Reading a minibinder's interface with Krad_4062

The starting design is a 65-residue minibinder whose first two helices, and the loop between them, lie against the bacterial UPF0303 protein Krad_4062. All structures and changes in binding here are computed, and none has been checked by measurement.

Target: MDTDDLLARLTAEEADLVLDRFDEDDAWRLGSLLVQRARSRDLAVAVAIRRNGQRLFHAALPGSVADHDAWLQRKMNVVDRFGHASYLVGTRARRGGGEFDVDARVDPREFAAHGGAFPLRVRGVGVVGAVAVSGLPEADDHALVVEVLAEFLRG

Starting design: SKKEEEAERLLRIAKQIREIDLSEEDVAIFFKKAMANKDISEEWKAKFKEQYEKFLAKQEEKKKN

A model of the two together, with the target as the first chain:
């Protein structure tokens, strides 16, 4: 997939996957669905949901490691700071030929613009948090989050 | 039809794009790809173009404020 095709898809996802609300019960339901899906595929991942600085969900599945926790936070920090999926932010930076952390003047120990964190955007409010997966290649981390969020929004 | 369902989905997304804070560059790339889609009729593409024009008008209004 060329970069412009990827950016178009990522843009469409952010416009399509918008919530009407996101409370603690929603976080439990979304997080539980994410864990259920990852377990059914034997994925060695960690998952997290954060809203307005508060941890609402965190689970580490068999085979995940402590470094995955650091990746979750660094990817979610991109969403909190820049208001978009970490995959979109990273893809835009690579399209421009630059390095994200240099161009955005951020500490790479605290930020990682790689796929796997997606904004929790509430209609009429804006971005209130992030949902994230760590442990797979960046495109796969991102795809799992988007797939599950789309399913969550259907029912 | 599957082509009609995809066009309807793209129009819904096009309308939602105006309601969230996406960059002009990202939105332009989305619409460029939508307008290039050979499976979408010119009637549907006219609807996409209308949404893009509304987005641009809204962005211009934001720059004045």
């Amino acid at each position: 997939m060329d970069t412009d095709d990827l950016l178009a898809r990522l843009t469409a996802e952010e416009a399509d996957l918008v919530l009407d609300r996101f409370d603690e019960d929603d976080a439990w339901r979304l997080g539980s669905l994410l864990v259920q899906r990852a377990r059914s595929r034997d994925l060695a991942v960690a998952v997290a949901i954060r809203r307005n600085g508060q941890r609402l969900f965190h689970a580490a599945l068999p085979g995940s490691v402590a470094d995955h926790d650091a990746w979750l936070q660094r990817k979610m920090n991109v969403v909190d700071r820049f208001g978009h999926a970490s995959y979109l932010v990273g893809t835009r930076a690579r399209r421009g030929g630059g390095e994200f952390d240099v161009d955005a003047r951020v500490d790479p120990r605290e930020f990682a613009a790689h796929g796997g964190a997606f904004p929790l955007r509430v209609r009429g409010v804006g971005v209130v948090g992030a949902v994230a997966v760590s442990g797979l290649p960046e495109a796969d981390d991102h795809a799992l989050v988007v797939e599950v969020l789309a399913e969550f929004l259907r029912g | 039809s599957k082509k009609e369902e995809e066009a309807e989905r793209l129009l819904r997304i096009a309308k939602q794009i105006r309601e969230i804070d996406l960059s002009e560059e990202d939105v332009a790339i989305f619409f460029k790809k939508a307008m290039a889609n050979k499976d979408i009729s010119e009637e549907w593409k006219a609807k996409f173009k209308e949404q893009y024009e509304k987005f641009l008008a809204k962005q211009e209004e934001k720059k004045k404020n």

In binder helix 1, R12 forms a salt bridge with target D16, while I13 and Q16 cover target A12, A15 and D16. In the loop, I20 rests against target A15 and R121, and the backbone of D21 hydrogen-bonds to target H84. In helix 2, E25, D26 and K33 pair with target R95, R92 and D5 respectively, I29 meets target D4, L7 and R95, and F30 meets target A12.

Every swap is made in the binder. Each mutant is built from, and compared with, the best design so far, called the incumbent.

Q: What does D26N, in helix 2, do to binding?

A: It is predicted to impair binding. The aspartate forms a salt bridge with target R92, whereas asparagine, similar in size but neutral, only leans against target T11 and L88. Binder L22 gains contact with target A15, but that seems a poor trade for the charge pair. The starting design remains the incumbent.

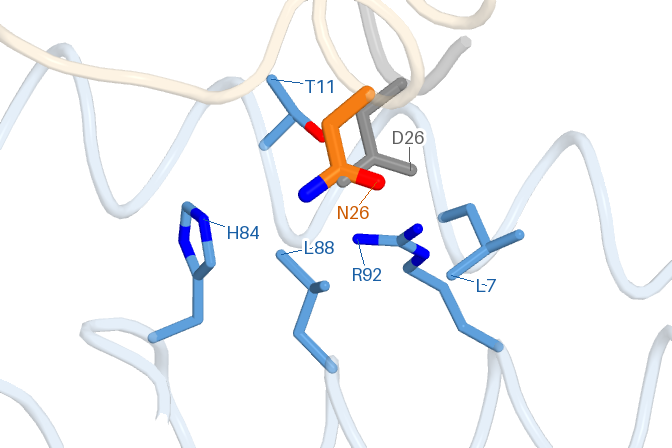
D26N beside target T11, L88 and R92, with the old side chain gray, the new one orange and target residues blue. In every panel, a dashed line is a polar contact in that particular model; the description keeps to bonds found in a majority of the models.

Q: If we introduce I13L in helix 1, should we expect the binder to improve?

A: No, expect a decline. Isoleucine covers target A12 and D16; leucine keeps D16 but shifts from A12 to A15, and binder L22 picks up target H84. The two side chains are equally large and both nonpolar, so the position of the branch probably matters. We keep I13.

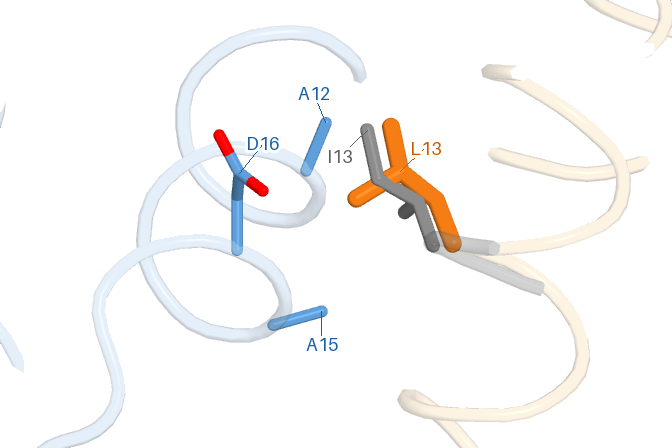
I13L with target A12, A15 and D16.

Q: With K33V in helix 2, is binding increased, decreased or unchanged?

A: Increased, by prediction. Lysine lies along target D4, D5 and A8 and forms a salt bridge with D5. Valine gives up D5 and keeps the other contacts. An exposed salt bridge can be worth little, and a compact side chain may sit against A8 more easily than a long, flexible one. This mutant becomes the incumbent.

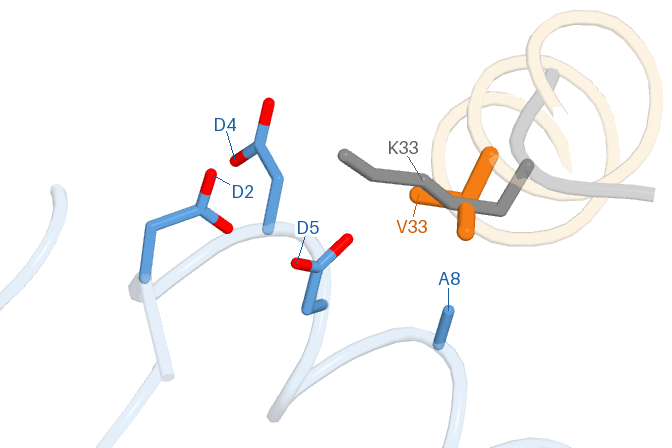
K33V with target D2, D4, D5 and A8.

Q: What do Q16K, I17L, L22H and K32Y together do to the interaction?

A: They are predicted to loosen it greatly, and the mutant cannot be placed reliably on the target. In the incumbent, Q16 and I17 of helix 1 graze the target around A15, loop residue L22 brushes target T11, E14 and H84, and K32 of helix 2 pairs with target D4. Tyrosine cannot supply that charge, but no single swap can be blamed. None is kept.

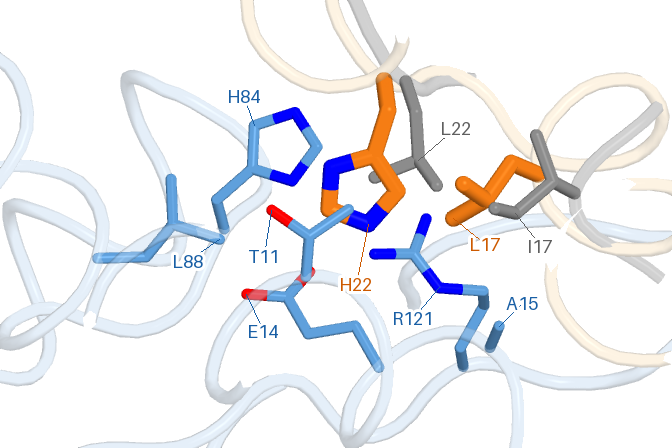
L22H and I17L near target T11, E14, A15 and H84.

Q: How does I20F, in the loop, affect binding?

A: The prediction is that it impairs binding. Phenylalanine retains isoleucine's contacts with target A15 and R121 and also reaches target V18. The extra reach brings no benefit, perhaps because the site suits isoleucine's particular shape. I20 stays.

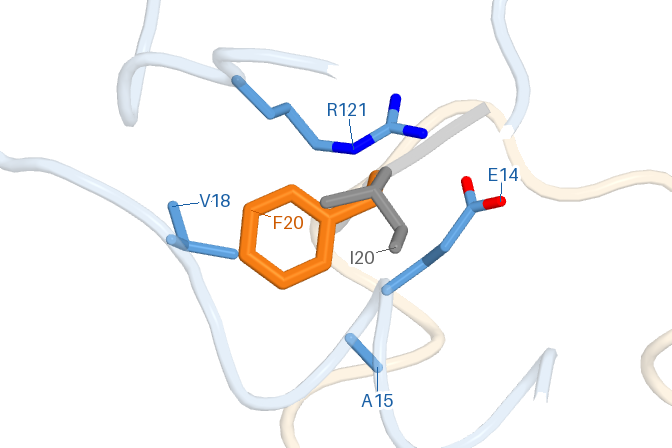
I20F with target E14, A15, V18 and R121.

Q: Should we expect improvement from Q16D, D21L, I29V and F30M together?

A: No, expect a steep decline, with no dependable model of the complex. The first swap puts an acid near target D16, and the second changes the loop residue whose backbone bonds to target H84. The others alter the helix 2 side chains that meet target L7 and A12. Any could contribute, and the incumbent stands.

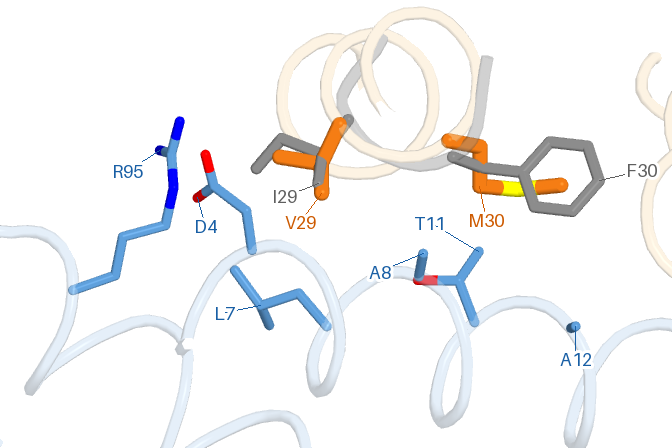
I29V and F30M near target L7, A8, A12 and R95.

Q: Does L22F, in the loop, leave binding increased, decreased or unchanged?

A: Predicted binding is increased. Leucine only skims target T11, E14 and H84, while phenylalanine settles against them, and binder I17 now rests on T11 too. The broad ring probably fills a space that leucine leaves partly open. The new incumbent carries F22 and V33.

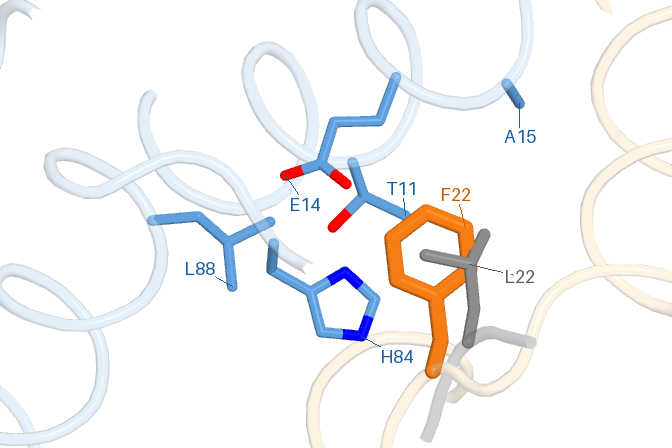
L22F among target T11, E14, A15, H84 and L88.

Q: What does F22Y do to the interaction with the target?

A: It is expected to loosen the interaction. Tyrosine still lies against target T11 and H84 and hydrogen-bonds to the backbone of target T11 and A15, but loses the contact with E14. Taking a hydroxyl out of water has a cost, which these bonds may not repay. We keep F22.

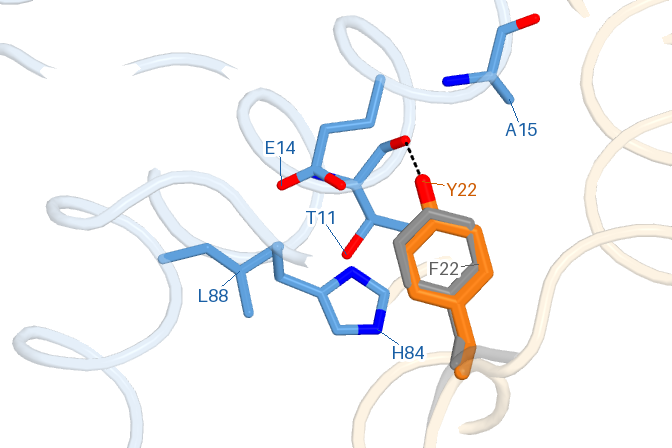
F22Y among target T11, E14, A15 and H84.

Q: What does K49R, in helix 3, do to binding?

A: It leaves predicted binding essentially unchanged. Neither side chain makes lasting contact with the target, and the positive charge is preserved. The incumbent keeps K49.

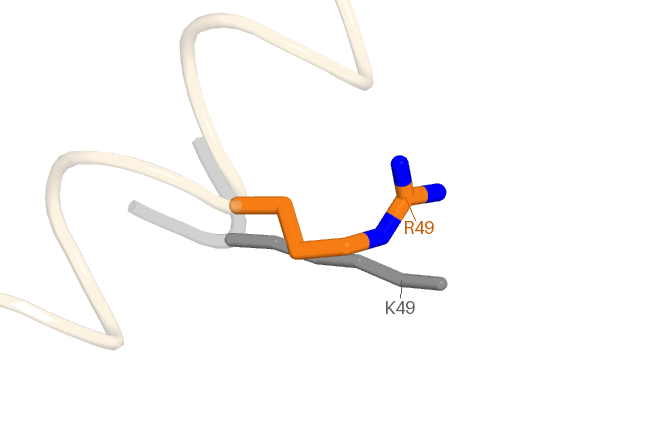
K49R, with no target residue close enough to be drawn.

Q: If we introduce F22R, should we expect the binder to improve?

A: No, expect a large decline. Arginine keeps contact with target T11 and forms a salt bridge with target E14, but gives up the ring's contact with H84 and brings a positive charge near target R121. Repulsion and poorer packing probably outweigh the new pair. F22 stays.

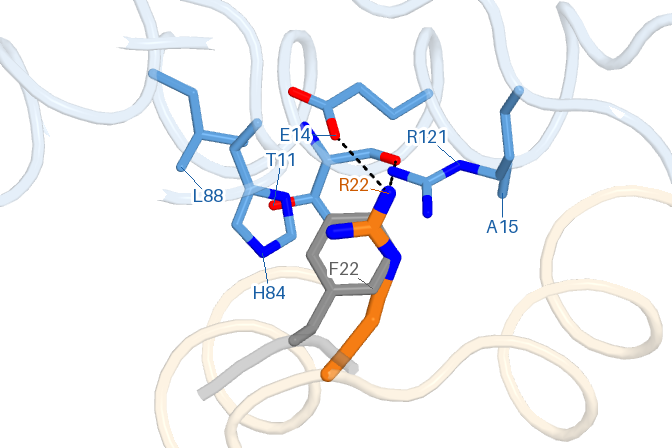
F22R with target T11, E14, H84 and R121.

Q: With F22L, D26S, I29L and F30M, is binding increased, decreased or unchanged?

A: Sharply decreased in the prediction, and how the mutant would sit is uncertain. It loses the ring beside target H84 and the acid paired with target R92, both favored by earlier single swaps. It also reshapes the side chains facing target L7 and A12. The separate effects are unknown, and nothing is carried forward.

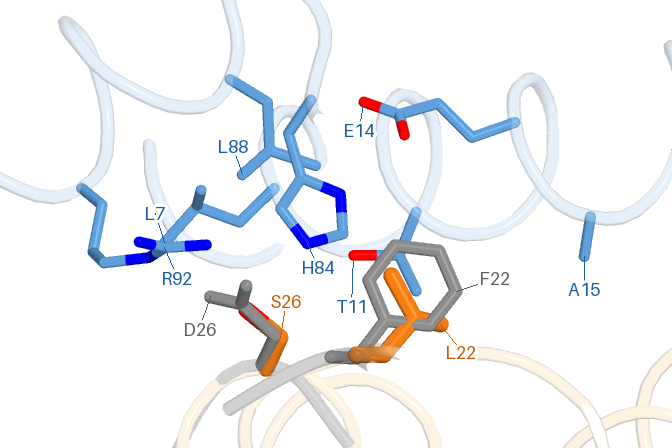
F22L and D26S, laid onto the earlier design's pose, near target T11, H84, L88 and R92.

Q: What do I17V, F30S, K32N and V33L do to the interaction?

A: They are predicted to loosen it severely, leaving no trustworthy bound arrangement. In the incumbent, I17 touches target T11, F30 covers target A12, K32 pairs with target D4, and V33 meets target D4 and A8. Losing a ring and a charge while resizing the other side chains plausibly unsettles this whole face. The incumbent holds.

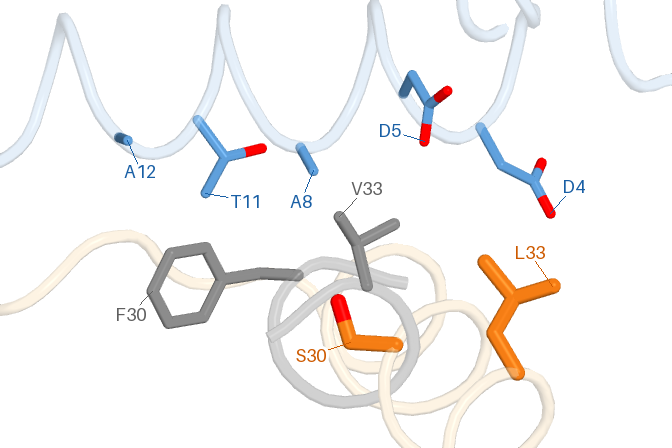
V33L and F30S, laid onto the earlier design's pose, near target D4, A8 and A12.

Q: How do E5A, S23E, F48L and K58L together affect binding?

A: They are predicted to enhance it. In the loop, serine hardly reaches target R92, whereas glutamate lies against it, though without a salt bridge. Position 5 in helix 1 and positions 48 and 58 in helix 3 have no persistent target contact before or after, but could influence the fold. Meanwhile binder I17 loses target T11, and binder K32 comes near the like-charged target R95. The gain cannot be assigned to one swap, and all four enter the incumbent.

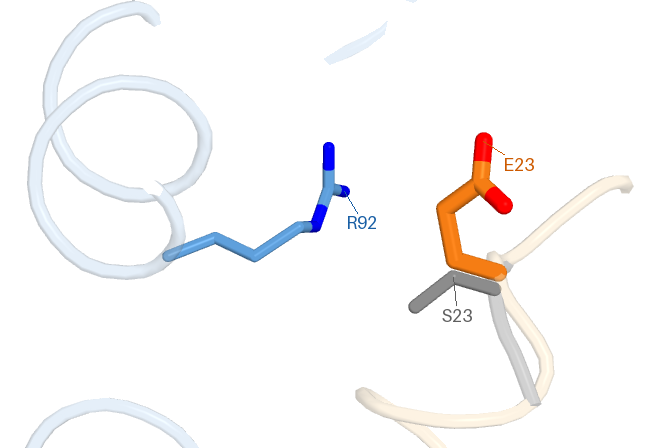
S23E beside target R92.

Q: Should we expect improvement from E25D, D26H, I29V and K32V, all in helix 2?

A: No, expect a large decline. The shorter D25 only grazes target R95, and H26 touches target L88 and R92 without the former salt bridge. V29 keeps target D4 and L7 but loses R95. V32 removes the like charge near R95, but also the pairing with D4. The lost charge pairs are a likely cause, though none is isolated here. The mutant is dropped.

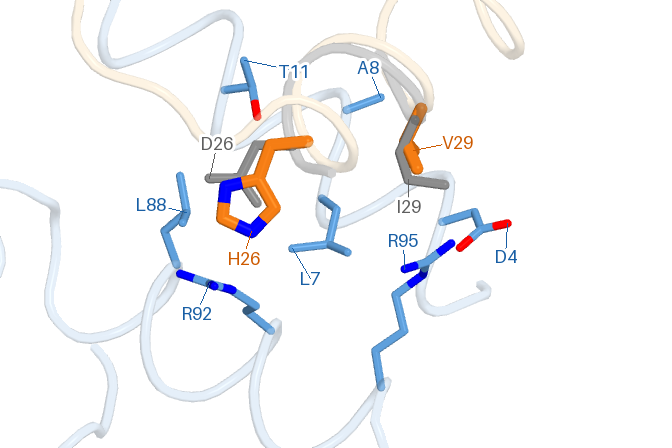
I29V and D26H near target D4, L7, L88, R92 and R95.

Q: With I20L, is binding increased, decreased or unchanged?

A: Decreased, according to the model. Leucine meets target A15 and R121 just as isoleucine does, so its own contacts do not explain the result. Nearby, binder Q16 trades target A15 for a hydrogen bond to target R123, F22 gains target A15, and E23 leaves target R92. As with phenylalanine, a different shape may sit less well in this loop. I20 stays.

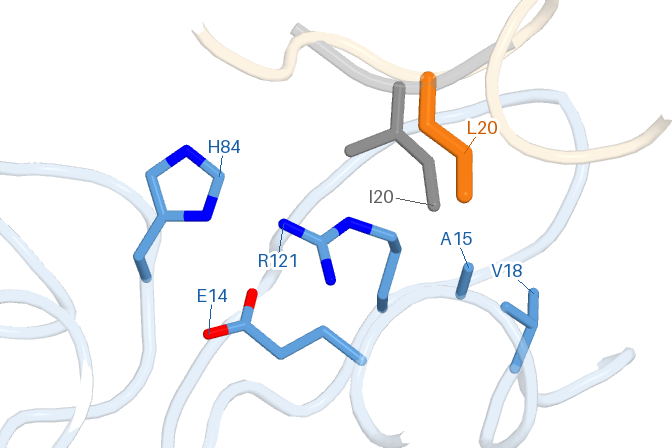
I20L with target A15, V18, H84 and R121.

Q: What do K2E, F22L, E23N and V33K do to the interaction?

A: They are expected to loosen it considerably. Position 2 stays clear of the target, and N23 still touches target R92. K33 forms salt bridges with target D2 and D5, but L22 only brushes the site the ring occupied. Binder R9 loses its pairing with target D16 and binder D21 its bond to target H84, although K32 is no longer close to target R95. Two swaps undo earlier gains, which may explain much of the drop. The incumbent stands.

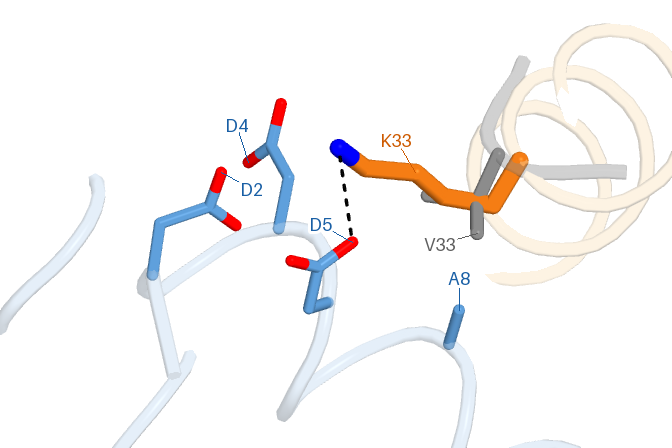
V33K with target D2, D4, D5 and A8.

Q: What does E23Q, in the loop, do to binding?

A: It leaves predicted binding about the same. Glutamine lies against target R92 as glutamate does, suggesting that a negative charge is not essential here. The incumbent keeps E23.

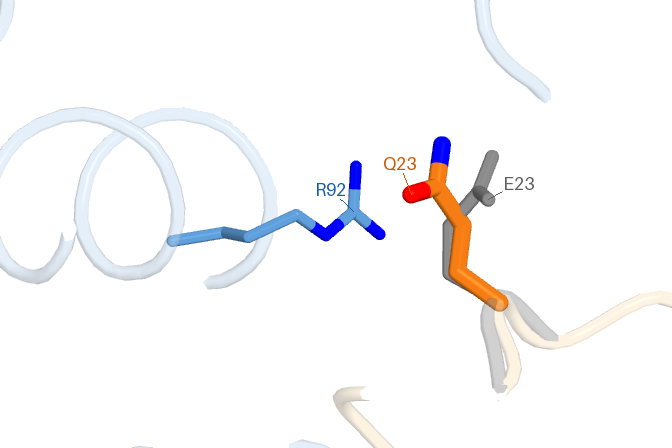
E23Q beside target R92.

The best design overall carries E5A, L22F, S23E, K33V, F48L and K58L. It is predicted to bind far better than the starting design, and its interface is modelled with confidence.

Final design: SKKEAEAERLLRIAKQIREIDFEEEDVAIFFKVAMANKDISEEWKAKLKEQYEKFLALQEEKKKN

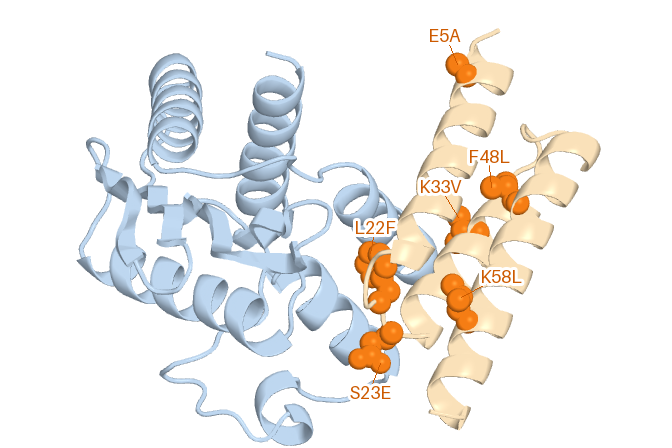
The whole final complex, with the target pale blue, the binder pale orange and side chains that differ from the start as orange spheres.

The predictions favor well-fitted nonpolar side chains along the target helix running from D4 to D16. They prefer isoleucine at binder position 13, over target A12, and at position 20, between target A15 and R121. Position 22 does best with phenylalanine against target T11, E14 and H84, and position 33 with valine rather than lysine beside target A8. Binder I29 and F30 complete this face, though they are only changed in combination.

Among the polar contacts, the clearest predicted preference is for aspartate at binder position 26, facing target R92, while position 23 accepts glutamate or glutamine. The final model also pairs binder E25 with target R95, K32 with target D4, and R9 and R12 with target D16, and retains the backbone bond from D21 to target H84. None of these is tested alone.

The predictions argue against leucine at binder positions 13 and 20, a ring at 20, a hydroxyl or positive charge at 22, and replacing several helix 2 contact residues at once. On this target, they do not favor adding a hydrogen bond or salt bridge at the expense of a close fit.